# Fitting a helical minibinder to Babesia trafficking particle complex subunit 2

The site on Babesia trafficking particle complex subunit 2 posed a problem of mixed chemistry. Across its helices, strands and loops, nonpolar side chains lay beside polar and charged ones, and a binder had to cover the former without stripping the latter of water and leaving them unpaired. All structures and outcomes here were model predictions, and experiments might show otherwise.

Target sequence: MASENNSVVYIAVIGEQRELIVSRAFGNADEAQLQLSAYAAMDVIQEKMVIQHYSATPGEQSDPYLGFITPTLLGEEFYKVHAYMAATGFTIIAIFDEHDAPLESIRQLFEKIHILFANTMCNPFMSMKFHSPRFYAGLEKIASEFTTSH

Starting 94-residue binder: HSEREERERISREAAEVKERLERAIRRLEERRRRGGGSGEEAKKDEQYLSFFRKLLKHLEEYAKAGDYELVRDFILFAKAIFRLDEEHERERRQ

In silico complex, binder last:
């Protein structure tokens, strides 16, 4: 049974070769539309980076939290797509409902997802580690805690 | 003034995107009428058709409302969907 009031509706992790490593929808949202939206967000990120490549700060470490990337459309409402690009080349996509959340809360969400992902990556003994019940429970806990915290 | 020029640029780009959305919708509707491809290909066609129809509706609404920031965001999203659709079409032709 999905939460009716979940403010995070989708989490994906996309690899450097555009492979979908993690895909988890929360609630009753159309997962196929959310997945397509995540891939569209990857293209928007690339487009924004090309447009702004001369505005990058030389010599500084980039902030991995990219912020708001694009709206997307689900039914009659639009949702907000945010991204976080890890130094390892993985991109974490989170799709939020139409309600605003504090940017610091969203950053903390991404940091928790990144830690869970990194810890799972470091487990050499599970070939299907990103499809395990433990990993899914970890994502569910992170999304649920974000929703109840505001 | 540069803000007026920006609004006119966004409006022109929105009109171009609208025409492109309309063409994509007609192509996918025609393919559906002809019986489409495989079940997998038909499923993806329905995904893109759904996105294009919703984009067209929202782009028109926000352009009429004069919400140029939101129109700009939706233009970028539409362009991303067009690129994914083009890649899907190329793969289908192989």
């Amino acid at each position: 049974m999905a939460s009716e009031n979940n403010s995070v509706v989708y989490i994906a992790v996309i690899g450097e070769q555009r492979e979908l490593i993690v895909s988890r929808a929360f609630g009753n949202a159309d997962e196929a539309q959310l997945q397509l939206s995540a891939y569209a967000a990857m293209d928007v990120i690339q487009e924004k980076m090309v447009i702004q490549h001369y505005s990058a700060t030389p010599g500084e470490q980039s902030d991995p939290y990219l912020g708001f990337i694009t709206p997307t459309l689900l039914g009659e409402e639009f949702y907000k797509v945010h991204a976080y690009m890890a130094a390892t080349g993985f991109t974490i996509i989170a799709i939020f409902d139409e309600h605003d959340a504090p940017l610091e809360s969203i950053r903390q969400l991404f940091e928790k997802i990144h830690i869970l992902f990194a810890n799972t990556m470091c487990n050499p003994f599970m070939s299907m580690k990103f499809h395990s019940p433990r990993f899914y429970a970890g994502l569910e806990k992170i999304a649920s805690e974000f929703t109840t915290s505001h | 003034h540069s803000e007026r020029e920006e609004r006119e640029r966004i409006s022109r780009e929105a009109a171009e995107v609208k025409e492109r959305l309309e063409r994509a919708i007609r192509r996918l509707e025609e393919r559906r009428r002809r019986g489409g491809g495989s079940g997998e290909e038909a499923k993806k066609d329905e995904q893109y058709l759904s996105f294009f129809r919703k984009l067209l509706k929202h782009l028109e609404e926000y352009a009429k409302a004069g919400d140029y920031e939101l129109v700009r965001d939706f233009i970028l999203f539409a362009k991303a969907i067009f690129r994914l659709d083009e890649e899907h079409e190329r793969e289908r032709r192989q």

The binder met the site with its second and third helices. Each round applied swaps to the best design so far and was judged against it.

## F51→T

Binder F51, on helix 2, rested against target Q33 and L36. Swapping it for threonine was predicted to leave binding about the same, and the swap was not kept. Threonine still touched L36 and hydrogen-bonded to Q33, while binder S50 lost its own bond to Q33, so gains and losses may have cancelled.

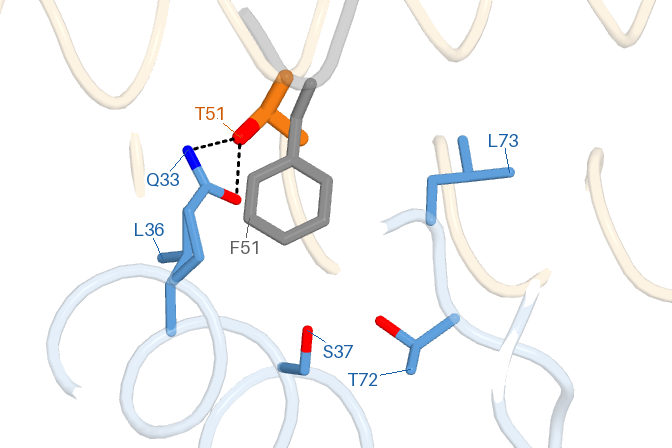
F51→T beside target Q33, L36 and L73, with the old side chain gray, the new one orange and target residues blue. Each close-up shows one of several predicted models, with close polar atoms joined by dashes; a bond that most other predictions lack is treated as absent in the text.

## F74→L

Binder F74, on helix 3, lay against target strand residues P71, L73 and F78. The leucine variant showed a predicted loss in affinity. Leucine only grazed P71 and F78, probably lacking the ring's reach.

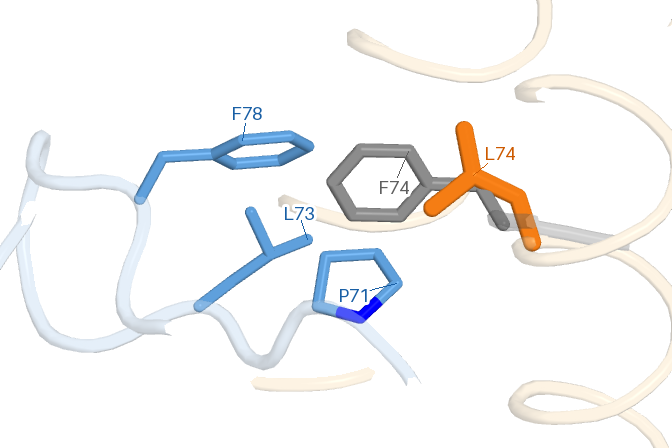
F74→L with target P71, L73 and F78.

## L55→N

Binder L55, on helix 2, contacted target L73. With asparagine there, the model reported severely impaired binding. It could not place the binder reliably, perhaps because an amide made a poor partner for leucine.

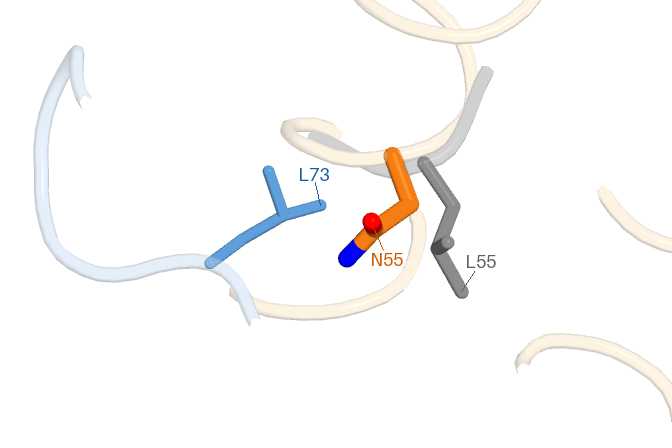
L55→N, overlaid on the earlier design's pose, near target L73.

## L76→T

Binder L76, on helix 3, only brushed target V44, E47 and K48. Threonine was predicted to hurt binding greatly. It settled against V44, so the contacts did not explain the result; its weaker tendency to form helices may have contributed.

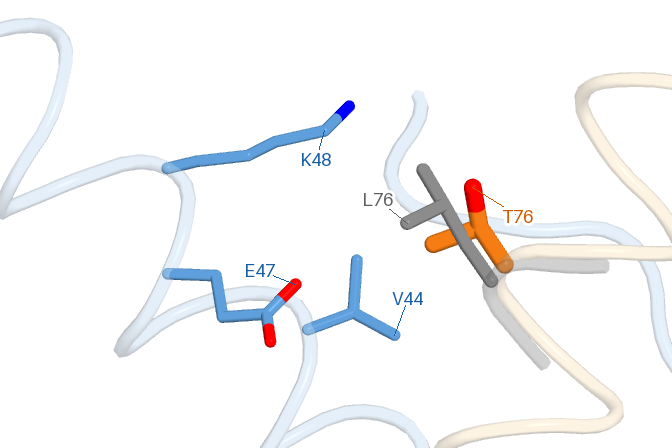
L76→T with target V44, E47 and K48.

## F74→E

Glutamate replaced binder F74, the ring spanning target P71, L73 and F78. Computed affinity fell steeply. No dependable arrangement emerged, plausibly because burying a charge against this nonpolar patch was costly.

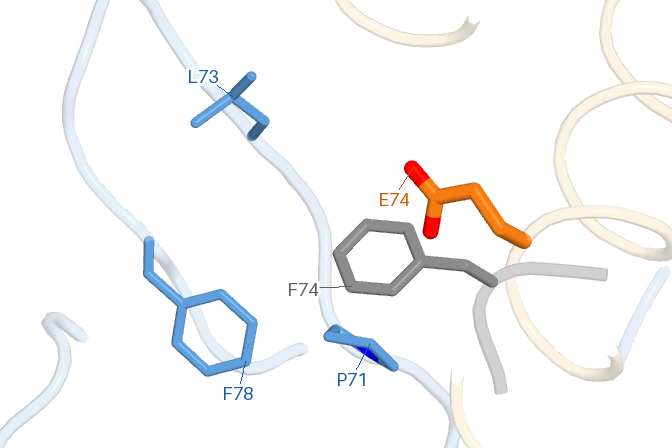
F74→E facing target P71, L73 and F78.

## Q47→F and F51→T

On binder helix 2, phenylalanine replaced Q47, which touched target A32, and threonine replaced F51, which touched target Q33 and L36. The model returned greatly impaired binding and no trustworthy placement. Since F51→T alone had been tolerated, the new ring, alone or in combination, was the likely cause.

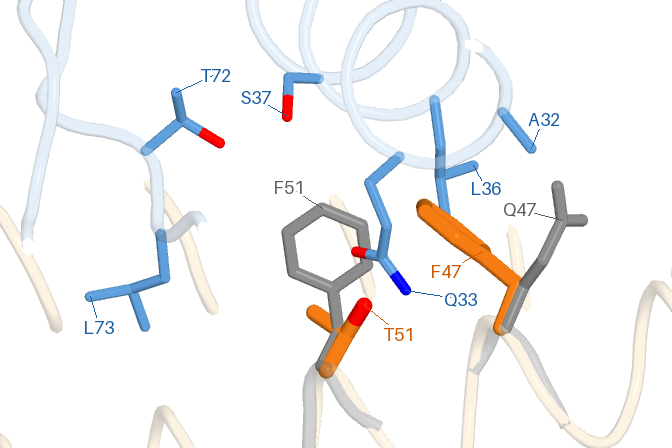
Q47→F and F51→T, overlaid on the earlier design's pose, near target A32, Q33 and L36.

## L84→Y

Binder L84, on helix 3, sat against target helix residues L36, Y39 and A40. Tyrosine was predicted to hurt binding severely. The binder's position became uncertain; the larger, hydroxyl-bearing ring may not have fitted there.

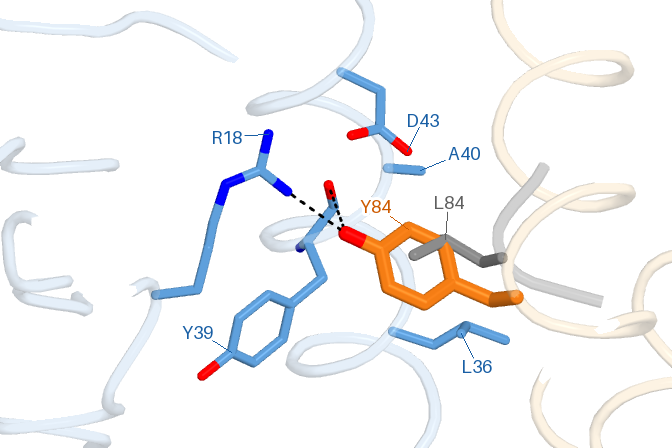
L84→Y among target R18, L36, Y39, A40 and D43.

## F51→L and L70→F

Binder F51, against target Q33 and L36, became leucine, while L70 on helix 3, against target F78, became phenylalanine. The variant lost predicted affinity, leaving the starting design in place. Binder L51 retained only target L36, binder F70 added target P71, and binder I81 lost L36. Neither swap could be blamed separately.

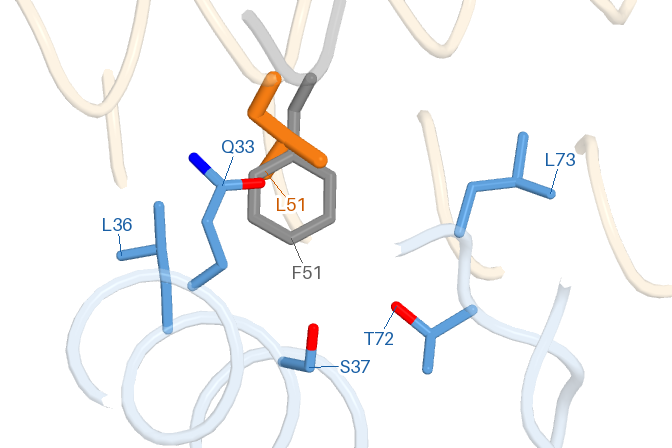
F51→L near target Q33, L36 and L73.

## S50→D and I81→L

Binder S50 on helix 2, hydrogen-bonded to target Q33, became aspartate, and I81 on helix 3, touching target L36 and A40, became leucine. The model indicated improved binding, and both swaps were carried forward. Aspartate kept the Q33 bond, leucine lay against L36, and binder K54 gained a hydrogen bond to the backbone of target G75. A stronger acceptor or a more helix-friendly side chain could have helped, but neither was tested alone.

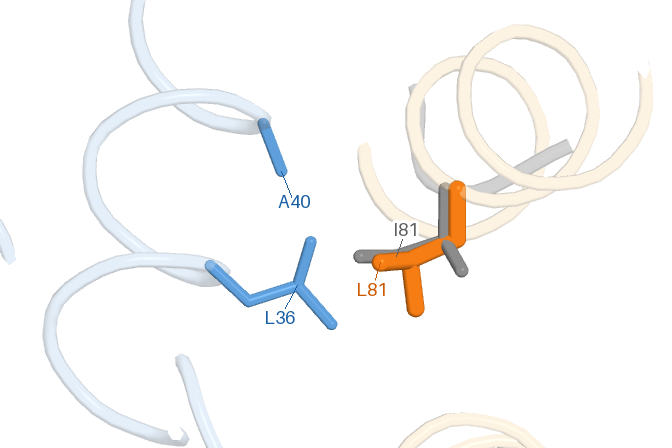
I81→L with target L36 and A40.

## F51→Q

Binder F51, still against target Q33 and L36, became glutamine. This was predicted to help binding, and the variant became the best design so far. Glutamine kept the L36 contact and hydrogen-bonded to both Q33 and the backbone of target L73. Its amide apparently bridged helix and strand, which threonine was too short to do and leucine lacked the polar groups for.

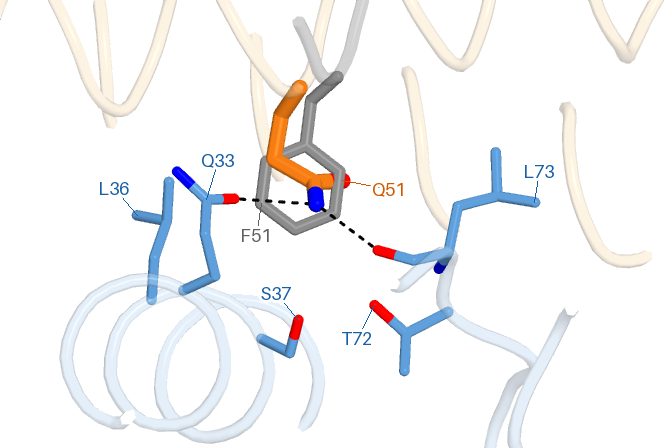
F51→Q among target Q33, L36, S37, T72 and L73.

## L55→T

Threonine replaced binder L55, a partner of target L73. The computed result was a loss in affinity. Threonine scarcely reached L73, and contacts elsewhere lapsed, including binder F74 with target T72. Like asparagine, it probably offered too little nonpolar surface.

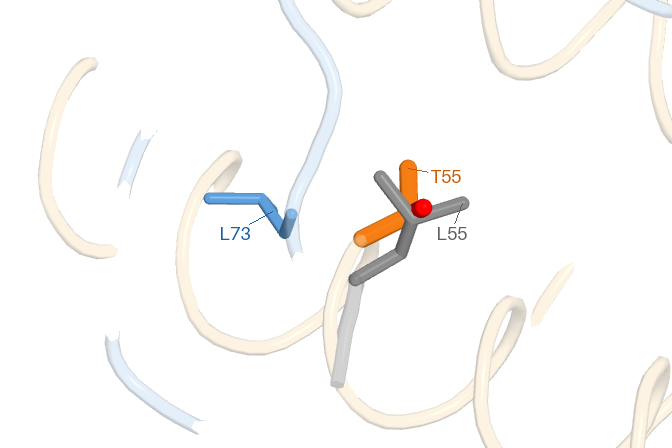
L55→T beside target L73.

## D50→N and F74→L

Binder D50, bonded to target Q33, became asparagine, and binder F74, covering target P71, T72, L73 and F78, became leucine. The model reported impaired binding. Both new side chains made only glancing contact, and binder Q51 traded its L73 backbone bond for one to target S37. F74→L had been unfavorable alone and probably contributed; the share of D50→N was unresolved.

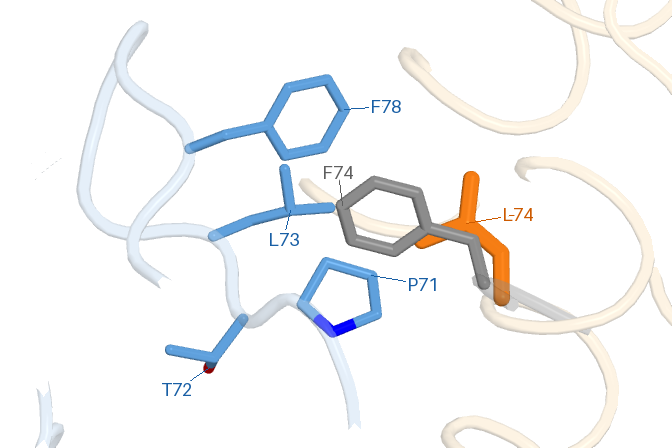
F74→L with target P71, T72, L73 and F78.

## Q47→L

Binder Q47 touched target A32 and hydrogen-bonded through its own backbone to target Q33. Leucine was predicted to help binding and joined the best design so far. It lay against both A32 and Q33, without that bond. A moderate nonpolar side chain seemed to suit this spot, where phenylalanine, tried in a different background, may have been too bulky.

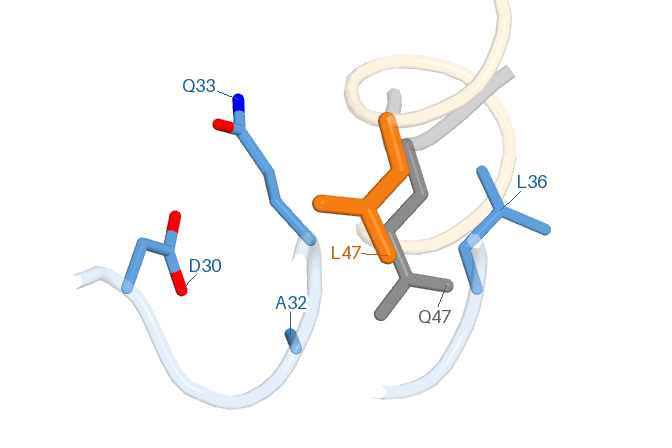
Q47→L near target D30, A32, Q33 and L36.

## D50→H

Histidine replaced binder D50, a hydrogen-bond partner of target Q33. Predicted affinity was essentially unchanged, and aspartate stayed. Histidine leaned on Q33 without bonding, binder Q51 switched from the target L73 backbone to S37, and binder K54 bonded to the target G75 backbone. These exchanges may have balanced.

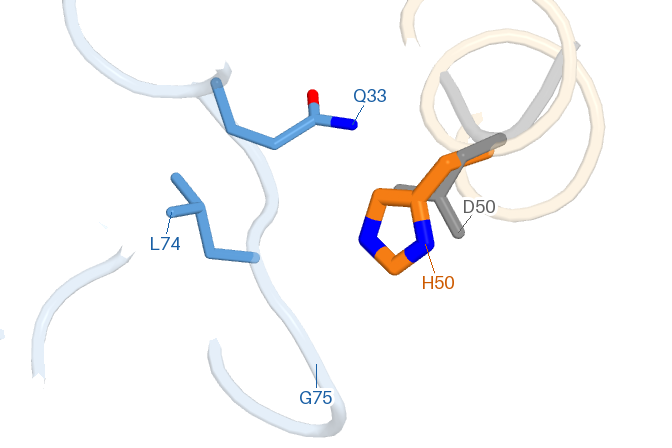
D50→H with target Q33, L74 and G75.

## L76→F and F77→Y

On binder helix 3, L76, now against target V44, became phenylalanine, and F77, against target A40 and T72, became tyrosine. Modelled binding was about the same, and neither swap was kept. Phenylalanine reached target E47, K48 and I51 instead, and tyrosine added a hydrogen bond to T72, while binder L81 lost A40. The added contacts brought no evident net benefit.

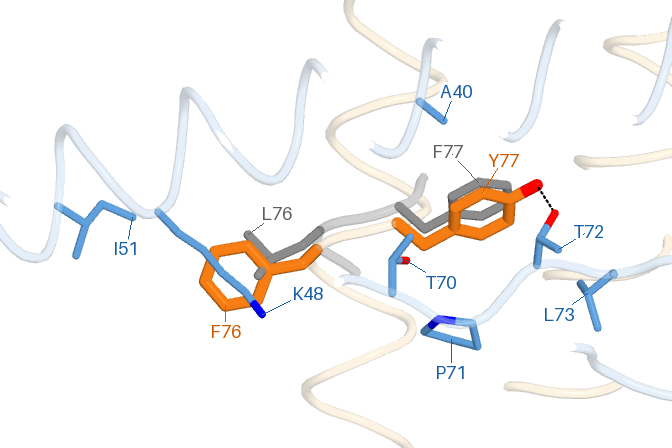
L76→F and F77→Y near target A40, K48, I51 and T72.

## F77→Q

Glutamine replaced binder F77 between target A40 and T72. The swap was predicted to hurt binding greatly. Glutamine touched target A40 and V44 and hydrogen-bonded to target T70 and the P71 backbone, but binder L70, D73 and L84 lost target F78, P71 and Y39, respectively. New polar bonds apparently could not replace the ring's packing.

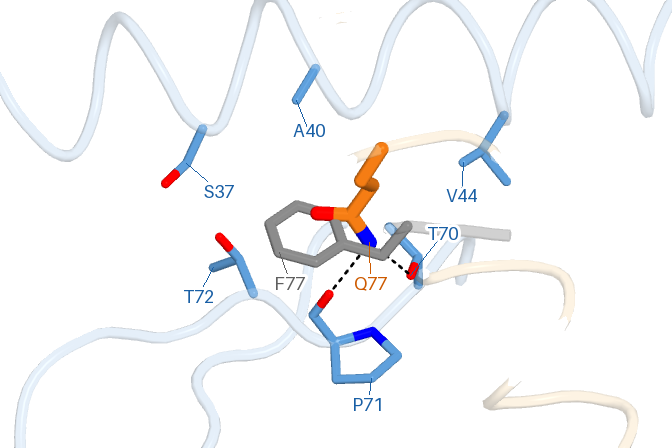
F77→Q among target A40, V44, T70, P71 and T72.

## L81→N

Binder L81 covered target L36 and A40. The asparagine variant showed a loss in computed affinity. Asparagine hardly met either residue, and binder Q51 lost its bond to the target L73 backbone. This nonpolar stretch probably needed a hydrocarbon partner.

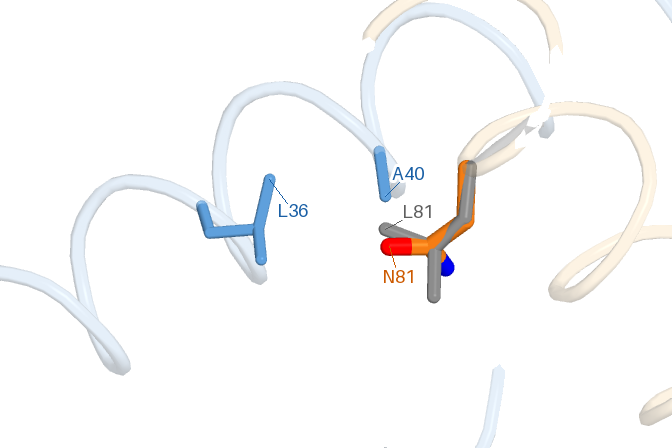
L81→N beside target L36 and A40.

## F77→Y

Binder F77, against target A40 and T72, became tyrosine, this time alone. The model indicated largely unaltered binding, so phenylalanine remained. Tyrosine preserved both contacts and hydrogen-bonded to T72, while binder L81 again lost A40. The ring seemed to matter more than the hydroxyl.

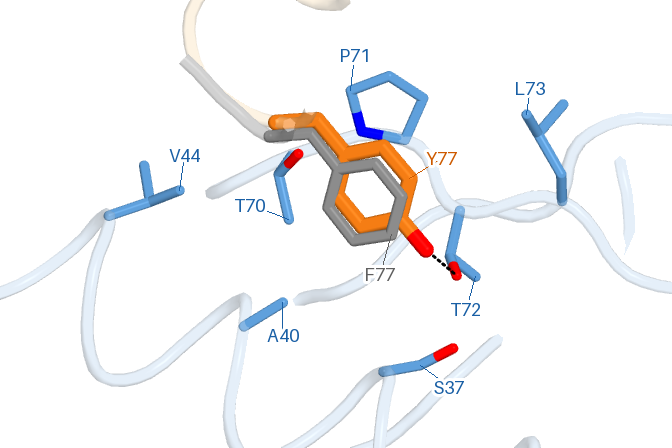
F77→Y near target A40, P71 and T72.

## The design carrying Q47→L, S50→D, F51→Q and I81→L

The best design overall combined these four swaps. It was predicted to bind far better than the start, with a confidently modelled interface.

Final sequence: HSEREERERISREAAEVKERLERAIRRLEERRRRGGGSGEEAKKDELYLDQFRKLLKHLEEYAKAGDYELVRDFILFAKALFRLDEEHERERRQ

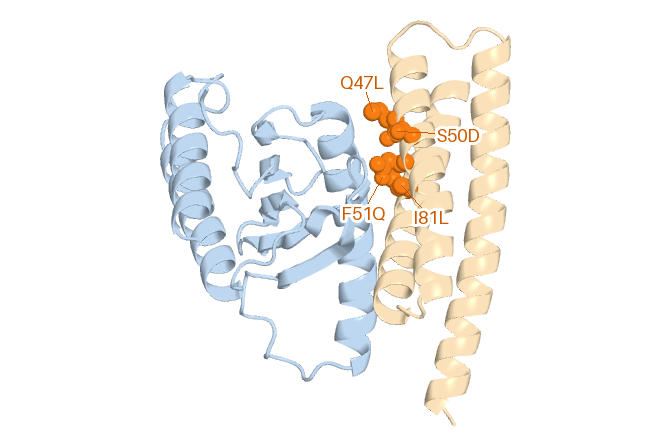
The final complex, with the target pale blue, the binder pale orange and side chains that differ from the start as orange spheres.

For this target, the predictions favored a nonpolar core. Over the target's strands, that meant aromatic binder F74 against P71, L73 and F78, and binder L55 against L73. Along the target's helix, it meant leucines at binder positions 47, 81 and 84, covering A32, L36, Y39 and A40. Between the two, binder position 77 called for a ring, with phenylalanine and tyrosine serving about equally.

Polar groups were favored at particular spots, most clearly binder Q51, which reached the target L73 backbone. Binder D50 bonded to target Q33, although histidine did about as well. Salt bridges joined binder K57 to target E76 and binder R83 to target D43 and E47, but their worth went untested.

The predictions disfavored smaller or charged side chains at binder position 74, short polar ones at 55, 76 and 81, glutamine at 77, tyrosine at 84 and possibly phenylalanine at 47. An added hydrogen bond did not by itself signal improvement, and seemed most useful where the surrounding packing survived.